# Design review: a nanobody against a bacterial DUF3795 domain-containing protein

Target sequence: MKEMISFCGLTCHKCPIYLVTREKDSKKQRQIRAEIAQKINEIYKEKMKAEDITDCDGCKAEGARLFSGCKKCEIRKCAKGKAIENCAYCNEYPCGKLEKFFATDTEAKARLDVIRSRLI

Starting nanobody, numbered sequentially along the chain: QVQLVESGGGLVQPGGSLRLSCAASGINFRGAVMGWYRQAPGKQRELVARSYRRGSTEYADSVKGRFTISRDNDKSTVYLQMNSLKPEDTAVYYCNIARLSWSEWGVYDSWGQGTQVTVSS

The two are predicted to dock like this:
Amino acid sequence: MKEMISFCGLTCHKCPIYLVTREKDSKKQRQIRAEIAQKINEIYKEKMKAEDITDCDGCKAEGARLFSGCKKCEIRKCAKGKAIENCAYCNEYPCGKLEKFFATDTEAKARLDVIRSRLI
Amino acid sequence: QVQLVESGGGLVQPGGSLRLSCAASGINFRGAVMGWYRQAPGKQRELVARSYRRGSTEYADSVKGRFTISRDNDKSTVYLQMNSLKPEDTAVYYCNIARLSWSEWGVYDSWGQGTQVTVSS
């Protein structure tokens, strides 16, 4: 599987929302989306349904198919506006937006830290 | 890195009260799912109470009506008010944060070191 590292350091190629978008069997796709929604609901006590898990082609995709969290993401909007490969290339790294995100995903921080160390 | 530090444990008589505190750092506290678990000698760790990010709460049946979880977002601290304590509440109490890791697509837990609560005559 080709690596797809997002602007913020998430791995889109391992993201279940991206992966289920690629499922061609509509019945299996809906079942997997229901499982994704169930896990989110268990952890956060949300009320998501399979229908709330929409298509996503990845954070850096040029197409129109982005999951709602990616469409609203201020980190993605900022990085695209600066035309950078990812936030490790930003002079402001790690900015306040990133630091709030990294508090919930230390693996994404580690990936961008490695990338940045290779640029310096 | 995430750090959770519990305090407020001790020795108390049956029927007494204690308030546990858990100070959190290195996380987005307002969006966290915070909880209290306990483990008595020879038993498995069990859920006591959980506070979800939208304000709802969950309690083990054995503590409903006696224990109350709350949080102070300004102090990044979660509390467990324990009233009408019984000898069977004797355990080490652990603070917990649960989160979904999008990078690994899994549930990850962070734990404090625990604080001892002993309910005895």

The structures and binding effects described here, however plausible, were computed and not measured.

## 1. V33Y

With V33Y, the nanobody was predicted to hold the target far more weakly, and the starting sequence remained the working design. Binder Val33, in CDR1, had rested against target Tyr44. With tyrosine there, the complex could not be modelled with confidence. The large ring probably did not fit a space that suited a compact valine.

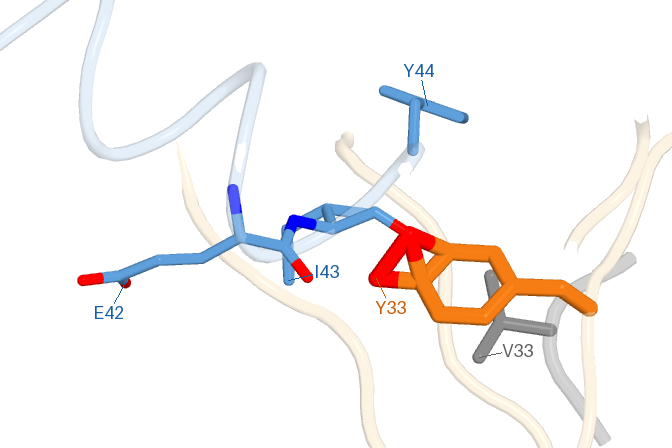
V33Y beside target Glu42, Ile43 and Tyr44, with the old side chain in gray, the new one in orange and target residues in blue. Only one of the repeated predictions is pictured each time, with dashes for its possible hydrogen bonds; the text goes by what most predictions agree on, which may be fewer bonds.

## 2. N28L/W102I

By the model's reckoning, N28L/W102I was a weaker binder than the working design. Binder Asn28 in CDR1 had only grazed target Lys100 and Ala103, whereas Trp102 in CDR3 had lain against target Leu10, Ile17 and Ile40. The mutant had no reliable placement. Isoleucine may have been too small to cover that hydrophobic patch, though neither change was tested alone.

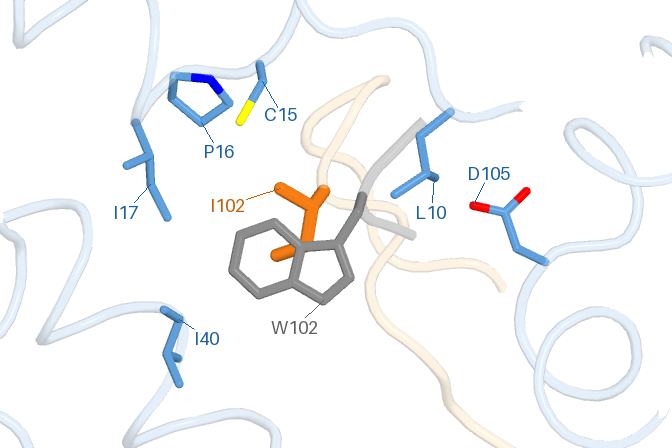
W102I among target residues including Leu10, Ile17 and Ile40.

## 3. L100H/S101E

Given L100H/S101E, the model expected greatly diminished binding. In CDR3, binder Leu100 had nestled against target Lys39, Ile43 and Tyr44, with a backbone hydrogen bond to Tyr44, while binder Ser101 had brushed target Asp105. How the mutant would sit was uncertain. A polar ring on a largely nonpolar surface, or an acid beside an aspartate, could each explain the loss.

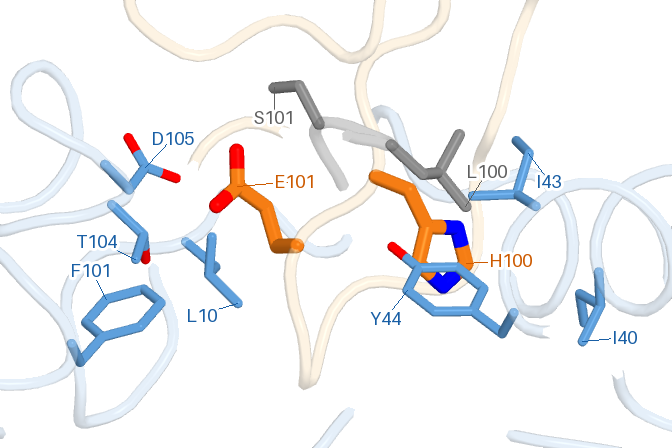
L100H/S101E near target Ile43, Tyr44, Thr104 and Asp105.

## 4. T57F

With T57F in place, the predicted hold on the target was about equally tight, and the change was not kept. This CDR2 position skimmed target Lys45 as either threonine or phenylalanine, so the ring found little to engage. Elsewhere, target Arg111 lost its hydrogen bond with binder Ser103 and its salt bridge with binder Glu104, which suggested that those links mattered little.

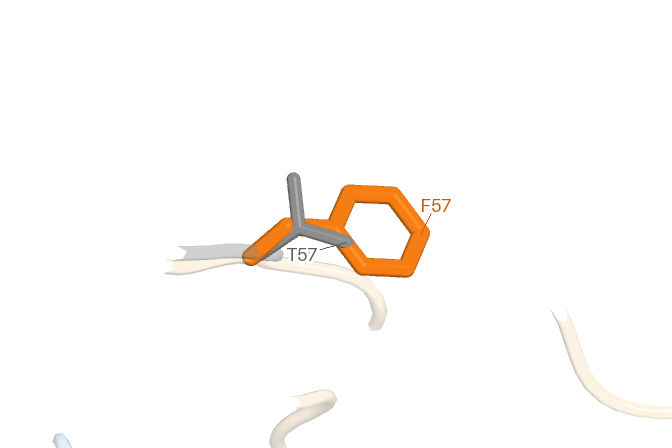
T57F, with the earlier binder laid onto the new pose and no target residue near enough to draw.

## 5. S103N

The model judged S103N a weaker binder than the working design. Binder Ser103, in CDR3, had hydrogen-bonded to target Asp105 through both backbone and side chain, and also to target Arg111. Asparagine left the binding geometry unresolved. Its amide can form hydrogen bonds too, so the site probably depended on the short reach of the serine hydroxyl.

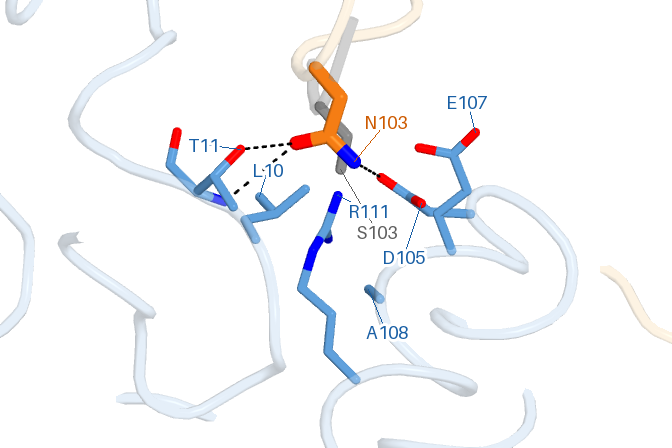
S103N near target Asp105, Glu107 and Arg111.

## 6. R53D/S103E

For R53D/S103E, the expectation was much poorer binding. Binder Arg53, in CDR2, had leaned on target Tyr44 and formed a salt bridge with target Glu46. The changes put one acid near that glutamate and another where binder Ser103 had bonded to target Asp105. No dependable complex emerged, plausibly because of charge repulsion at either site or both.

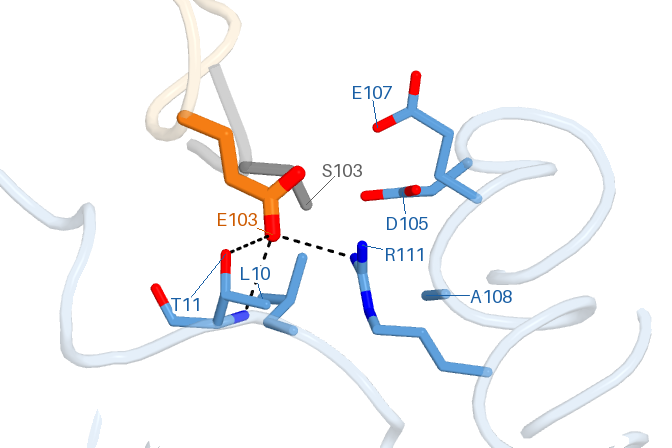
S103E near target Asp105, Glu107 and Arg111.

## 7. S103L/W105M

Had S103L/W105M been adopted, the target would have been held far more weakly, according to the prediction. Leucine removed the binder hydroxyl that had bonded to target Asp105. Methionine replaced binder Trp105, whose broad ring had covered target Pro16, Ile36 and Lys39. The mutant could not be placed reliably, and the two CDR3 changes could not be told apart as causes.

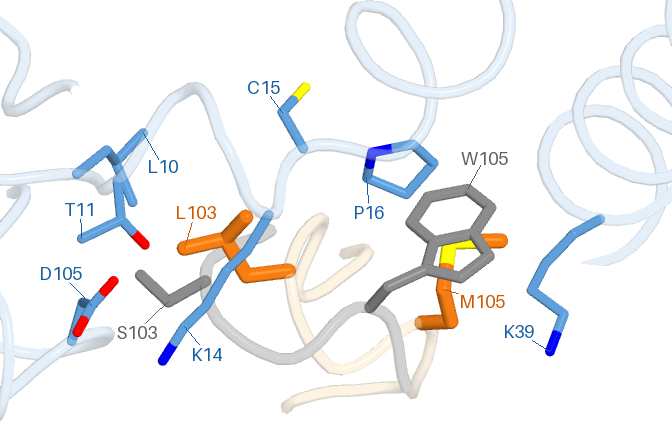
S103L/W105M near target residues including Leu10, Pro16, Lys39 and Asp105.

## 8. R53Y/R99A

By the model's estimate, R53Y/R99A was a stronger binder, and it became the working design. Binder Tyr53 gave up the arginine's salt bridge and only grazed target Glu46. In CDR3, binder Arg99 had pressed against target Thr104, whereas alanine lightly touched target Ile43, Tyr44 and Thr104.

The gains appeared further along the loop. Binder Ser101 hydrogen-bonded to the backbone of target Thr104, the backbone of binder Trp102 bonded to target Asp105, and binder Ser103 settled against that aspartate. Binder Trp102 lost touch with target Ile40, and the links to target Arg111 disappeared. Removing the long arginine at 99 may have let CDR3 reseat, but this mutant did not isolate that change.

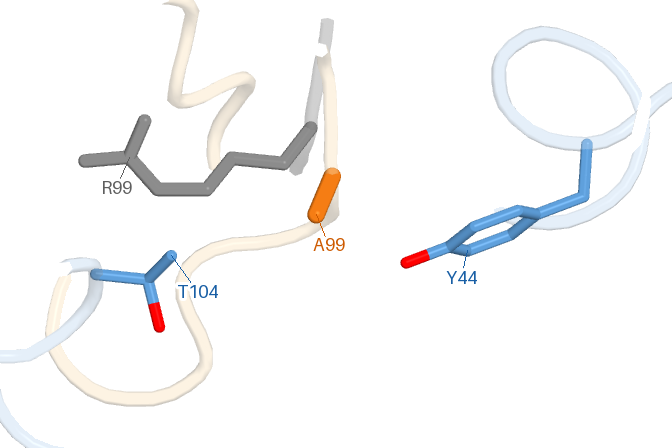
R99A near target Tyr44 and Thr104, with the earlier binder laid onto the new pose.

## 9. L100E

Given L100E, the model anticipated sharply reduced binding. Binder Leu100 had still lain against target Ile43 and Tyr44, keeping its backbone hydrogen bond, and glutamate gave no trustworthy arrangement. This single change showed how sensitive the position was, probably because it traded hydrophobic contact for a charge that is costly to bury.

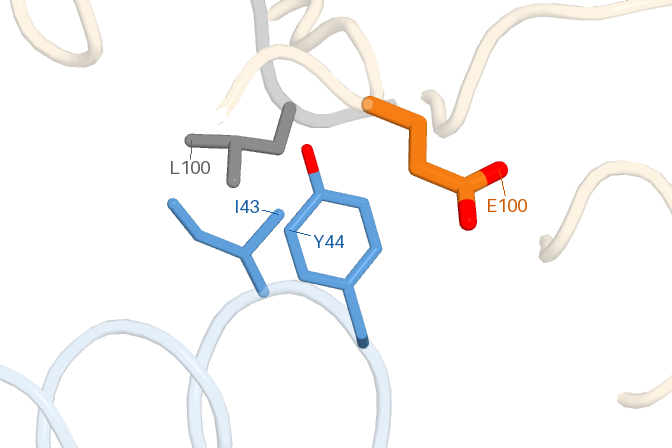
L100E beside target Ile43 and Tyr44.

## 10. V33A/L100F

With V33A/L100F, the predicted grip on the target was far looser. Both binder residues had touched target Tyr44, and Leu100 had also met target Ile43. The mutant's position on the target was left in doubt. Both replacements were nonpolar, so shape was the likelier problem: alanine may have left a gap, or phenylalanine may have crowded the site.

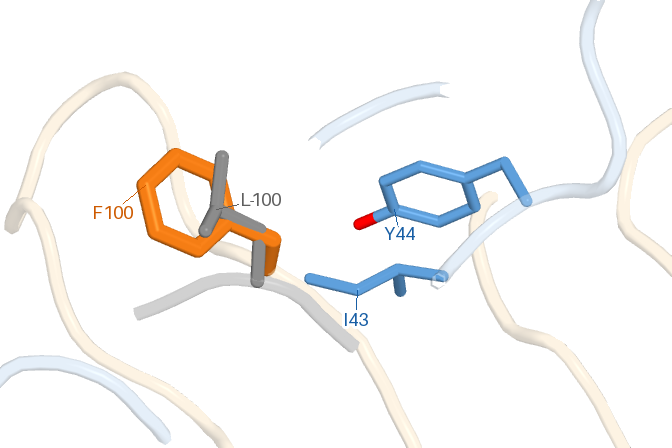
L100F beside target Ile43 and Tyr44, with the mutant laid onto the earlier design's pose.

## 11. V33T/E104S

The model rated V33T/E104S a weaker binder than the working design. Binder Thr33 exchanged valine's contact with target Tyr44 for a hydrogen bond to the backbone of target Ile43. In CDR3, binder Glu104 had sat near the like-charged target Glu107, and serine made no lasting contact. Binder Trp105 gained target Ile17 but lost target Lys39. The new bond and the relief of repulsion apparently did not make up for the lost nonpolar contacts.

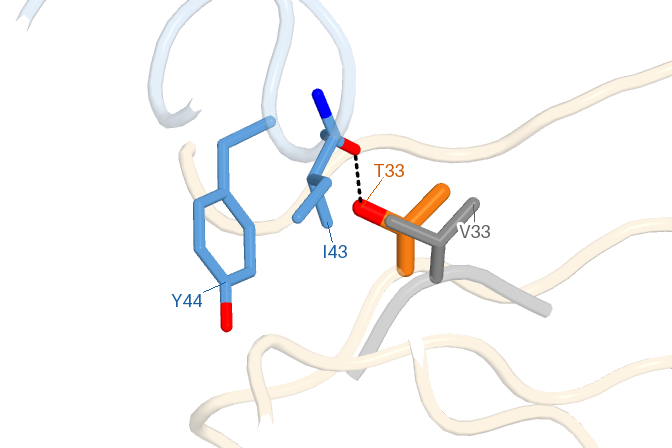
V33T beside target Ile43 and Tyr44.

## 12. L100I/Y108K

For L100I/Y108K, the model expected severely weakened binding. Isoleucine moved a branch closer to the binder backbone, where Leu100 had fitted against target Ile43 and Tyr44. Lysine replaced binder Tyr108, a CDR3 ring that had rested on target Thr104. No convincing complex was obtained, and either the altered shape or the lost ring could have been responsible.

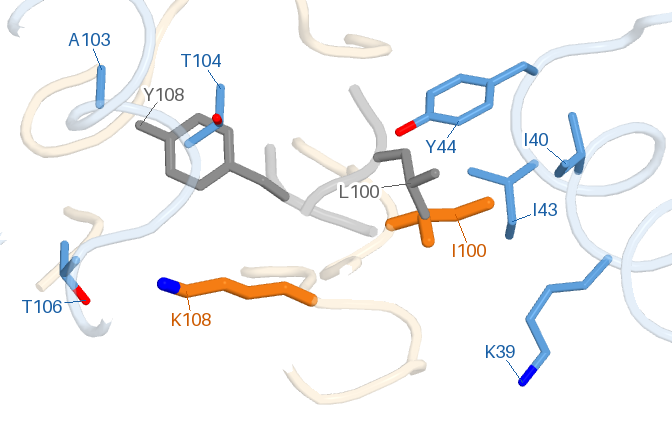
L100I/Y108K near target Ile43, Tyr44, Ala103 and Thr104.

## 13. G31V/E104Y

With G31V/E104Y, the target was predicted to be held about as tightly as before, and the working design stayed. Binder position 31, in CDR1, only brushed target Tyr44 as glycine or valine. Binder Tyr104 removed the like-charge pairing with target Glu107 but merely skimmed target Thr104, while binder Trp105 picked up target Ile40. As in mutant 11, removing the acid brought no net benefit, so that repulsion was probably mild.

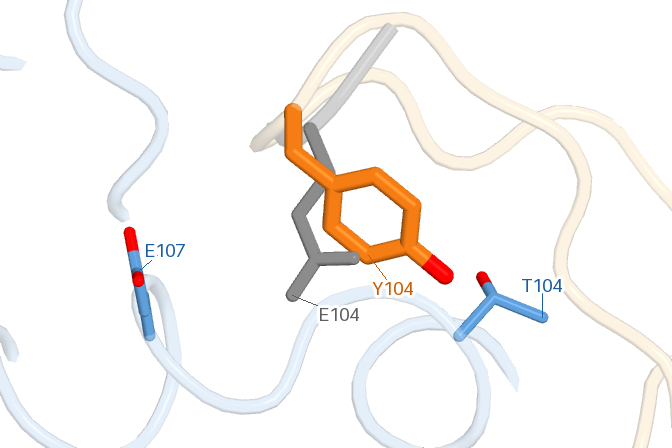
E104Y near target Thr104 and Glu107.

## 14. Y52K/Y108W

In the model's assessment, Y52K/Y108W was a stronger binder, and both changes entered the working design. Binder Tyr52, in CDR2, had lain against target Tyr44 and Lys45. Lysine kept the contact with Lys45 and hydrogen-bonded to its backbone. Binder Trp108 rested on target Thr104 as the tyrosine had, and binder Arg50 came against target Lys45 despite their like charges. The new hydrogen bond or the larger ring may have helped, but their shares were not separated.

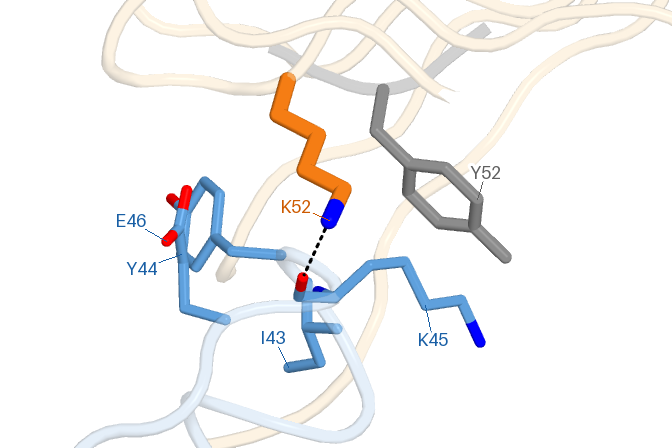
Y52K near target Ile43, Tyr44, Lys45 and Glu46.

## 15. Y53R

Given Y53R, the model expected improved binding, and the change was kept. Binder Tyr53 had by then come to lie against target Tyr44. Arginine preserved that contact and restored the salt bridge with target Glu46, a likely source of the gain. Binder Ala99 also closed onto target Tyr44, and binder Trp108 hydrogen-bonded to the backbone of target Ala103. This reversal suggested that R99A had driven the improvement in mutant 8, although the surrounding sequence had since changed.

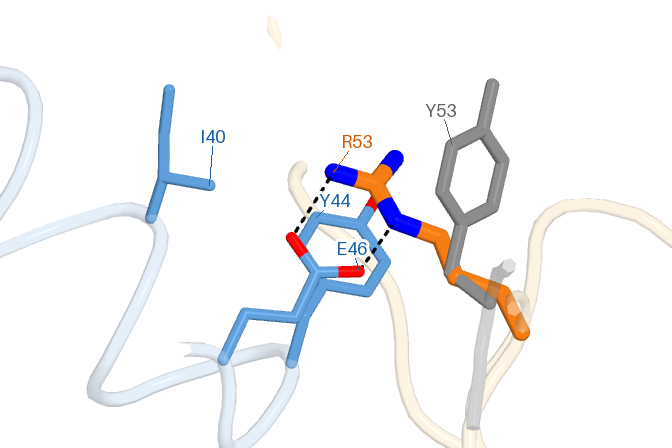
Y53R near target Ile40, Tyr44 and Glu46.

## The resulting design

The best design carried Y52K/R99A/Y108W. It had a confidently modelled interface and was predicted to bind far better than the starting nanobody.

Final sequence: QVQLVESGGGLVQPGGSLRLSCAASGINFRGAVMGWYRQAPGKQRELVARSKRRGSTEYADSVKGRFTISRDNDKSTVYLQMNSLKPEDTAVYYCNIAALSWSEWGVWDSWGQGTQVTVSS

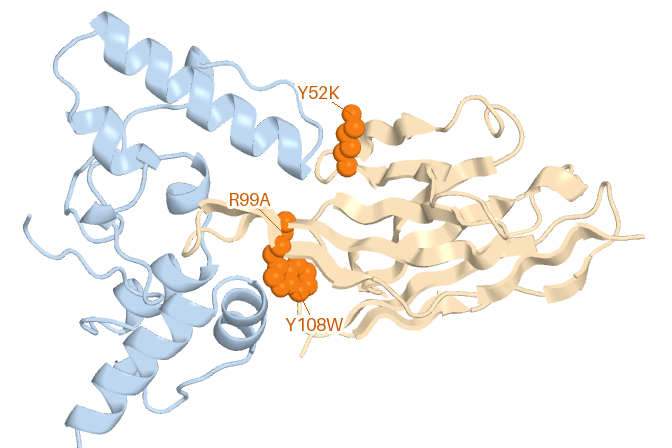
The whole final complex, with the target in pale blue, the binder in pale orange and side chains that differ from the start as orange spheres.

## What the predictions favored

The predictions favored closely fitted nonpolar side chains around target Ile43 and Tyr44: binder Val33, Leu100 and Val107, with a small alanine at 99. Binder Trp102 covered target Leu10 and Ile17, and binder Trp105 covered target Pro16, Ile36 and Lys39. Every mutant that altered binder position 33, 100, 102 or 105 fared worse, though only V33Y and L100E were tested alone.

Beside this core, the target's Lys45 and Glu46 suited basic CDR2 residues, with Lys52 bonding to the backbone and Arg53 and Arg54 pairing with the glutamate. The target stretch from Ala103 to Asp105 suited small hydrogen-bonding residues, binder Ser101 and Ser103, together with an aromatic ring at binder position 108.

The predictions argued against bulk at binder position 33, charge at 100, anything larger than serine at 103, and probably new acids facing target Glu46 or Asp105. Changes at binder positions 31, 57 and 104 offered no predicted gain, and contact with target Arg111 appeared dispensable.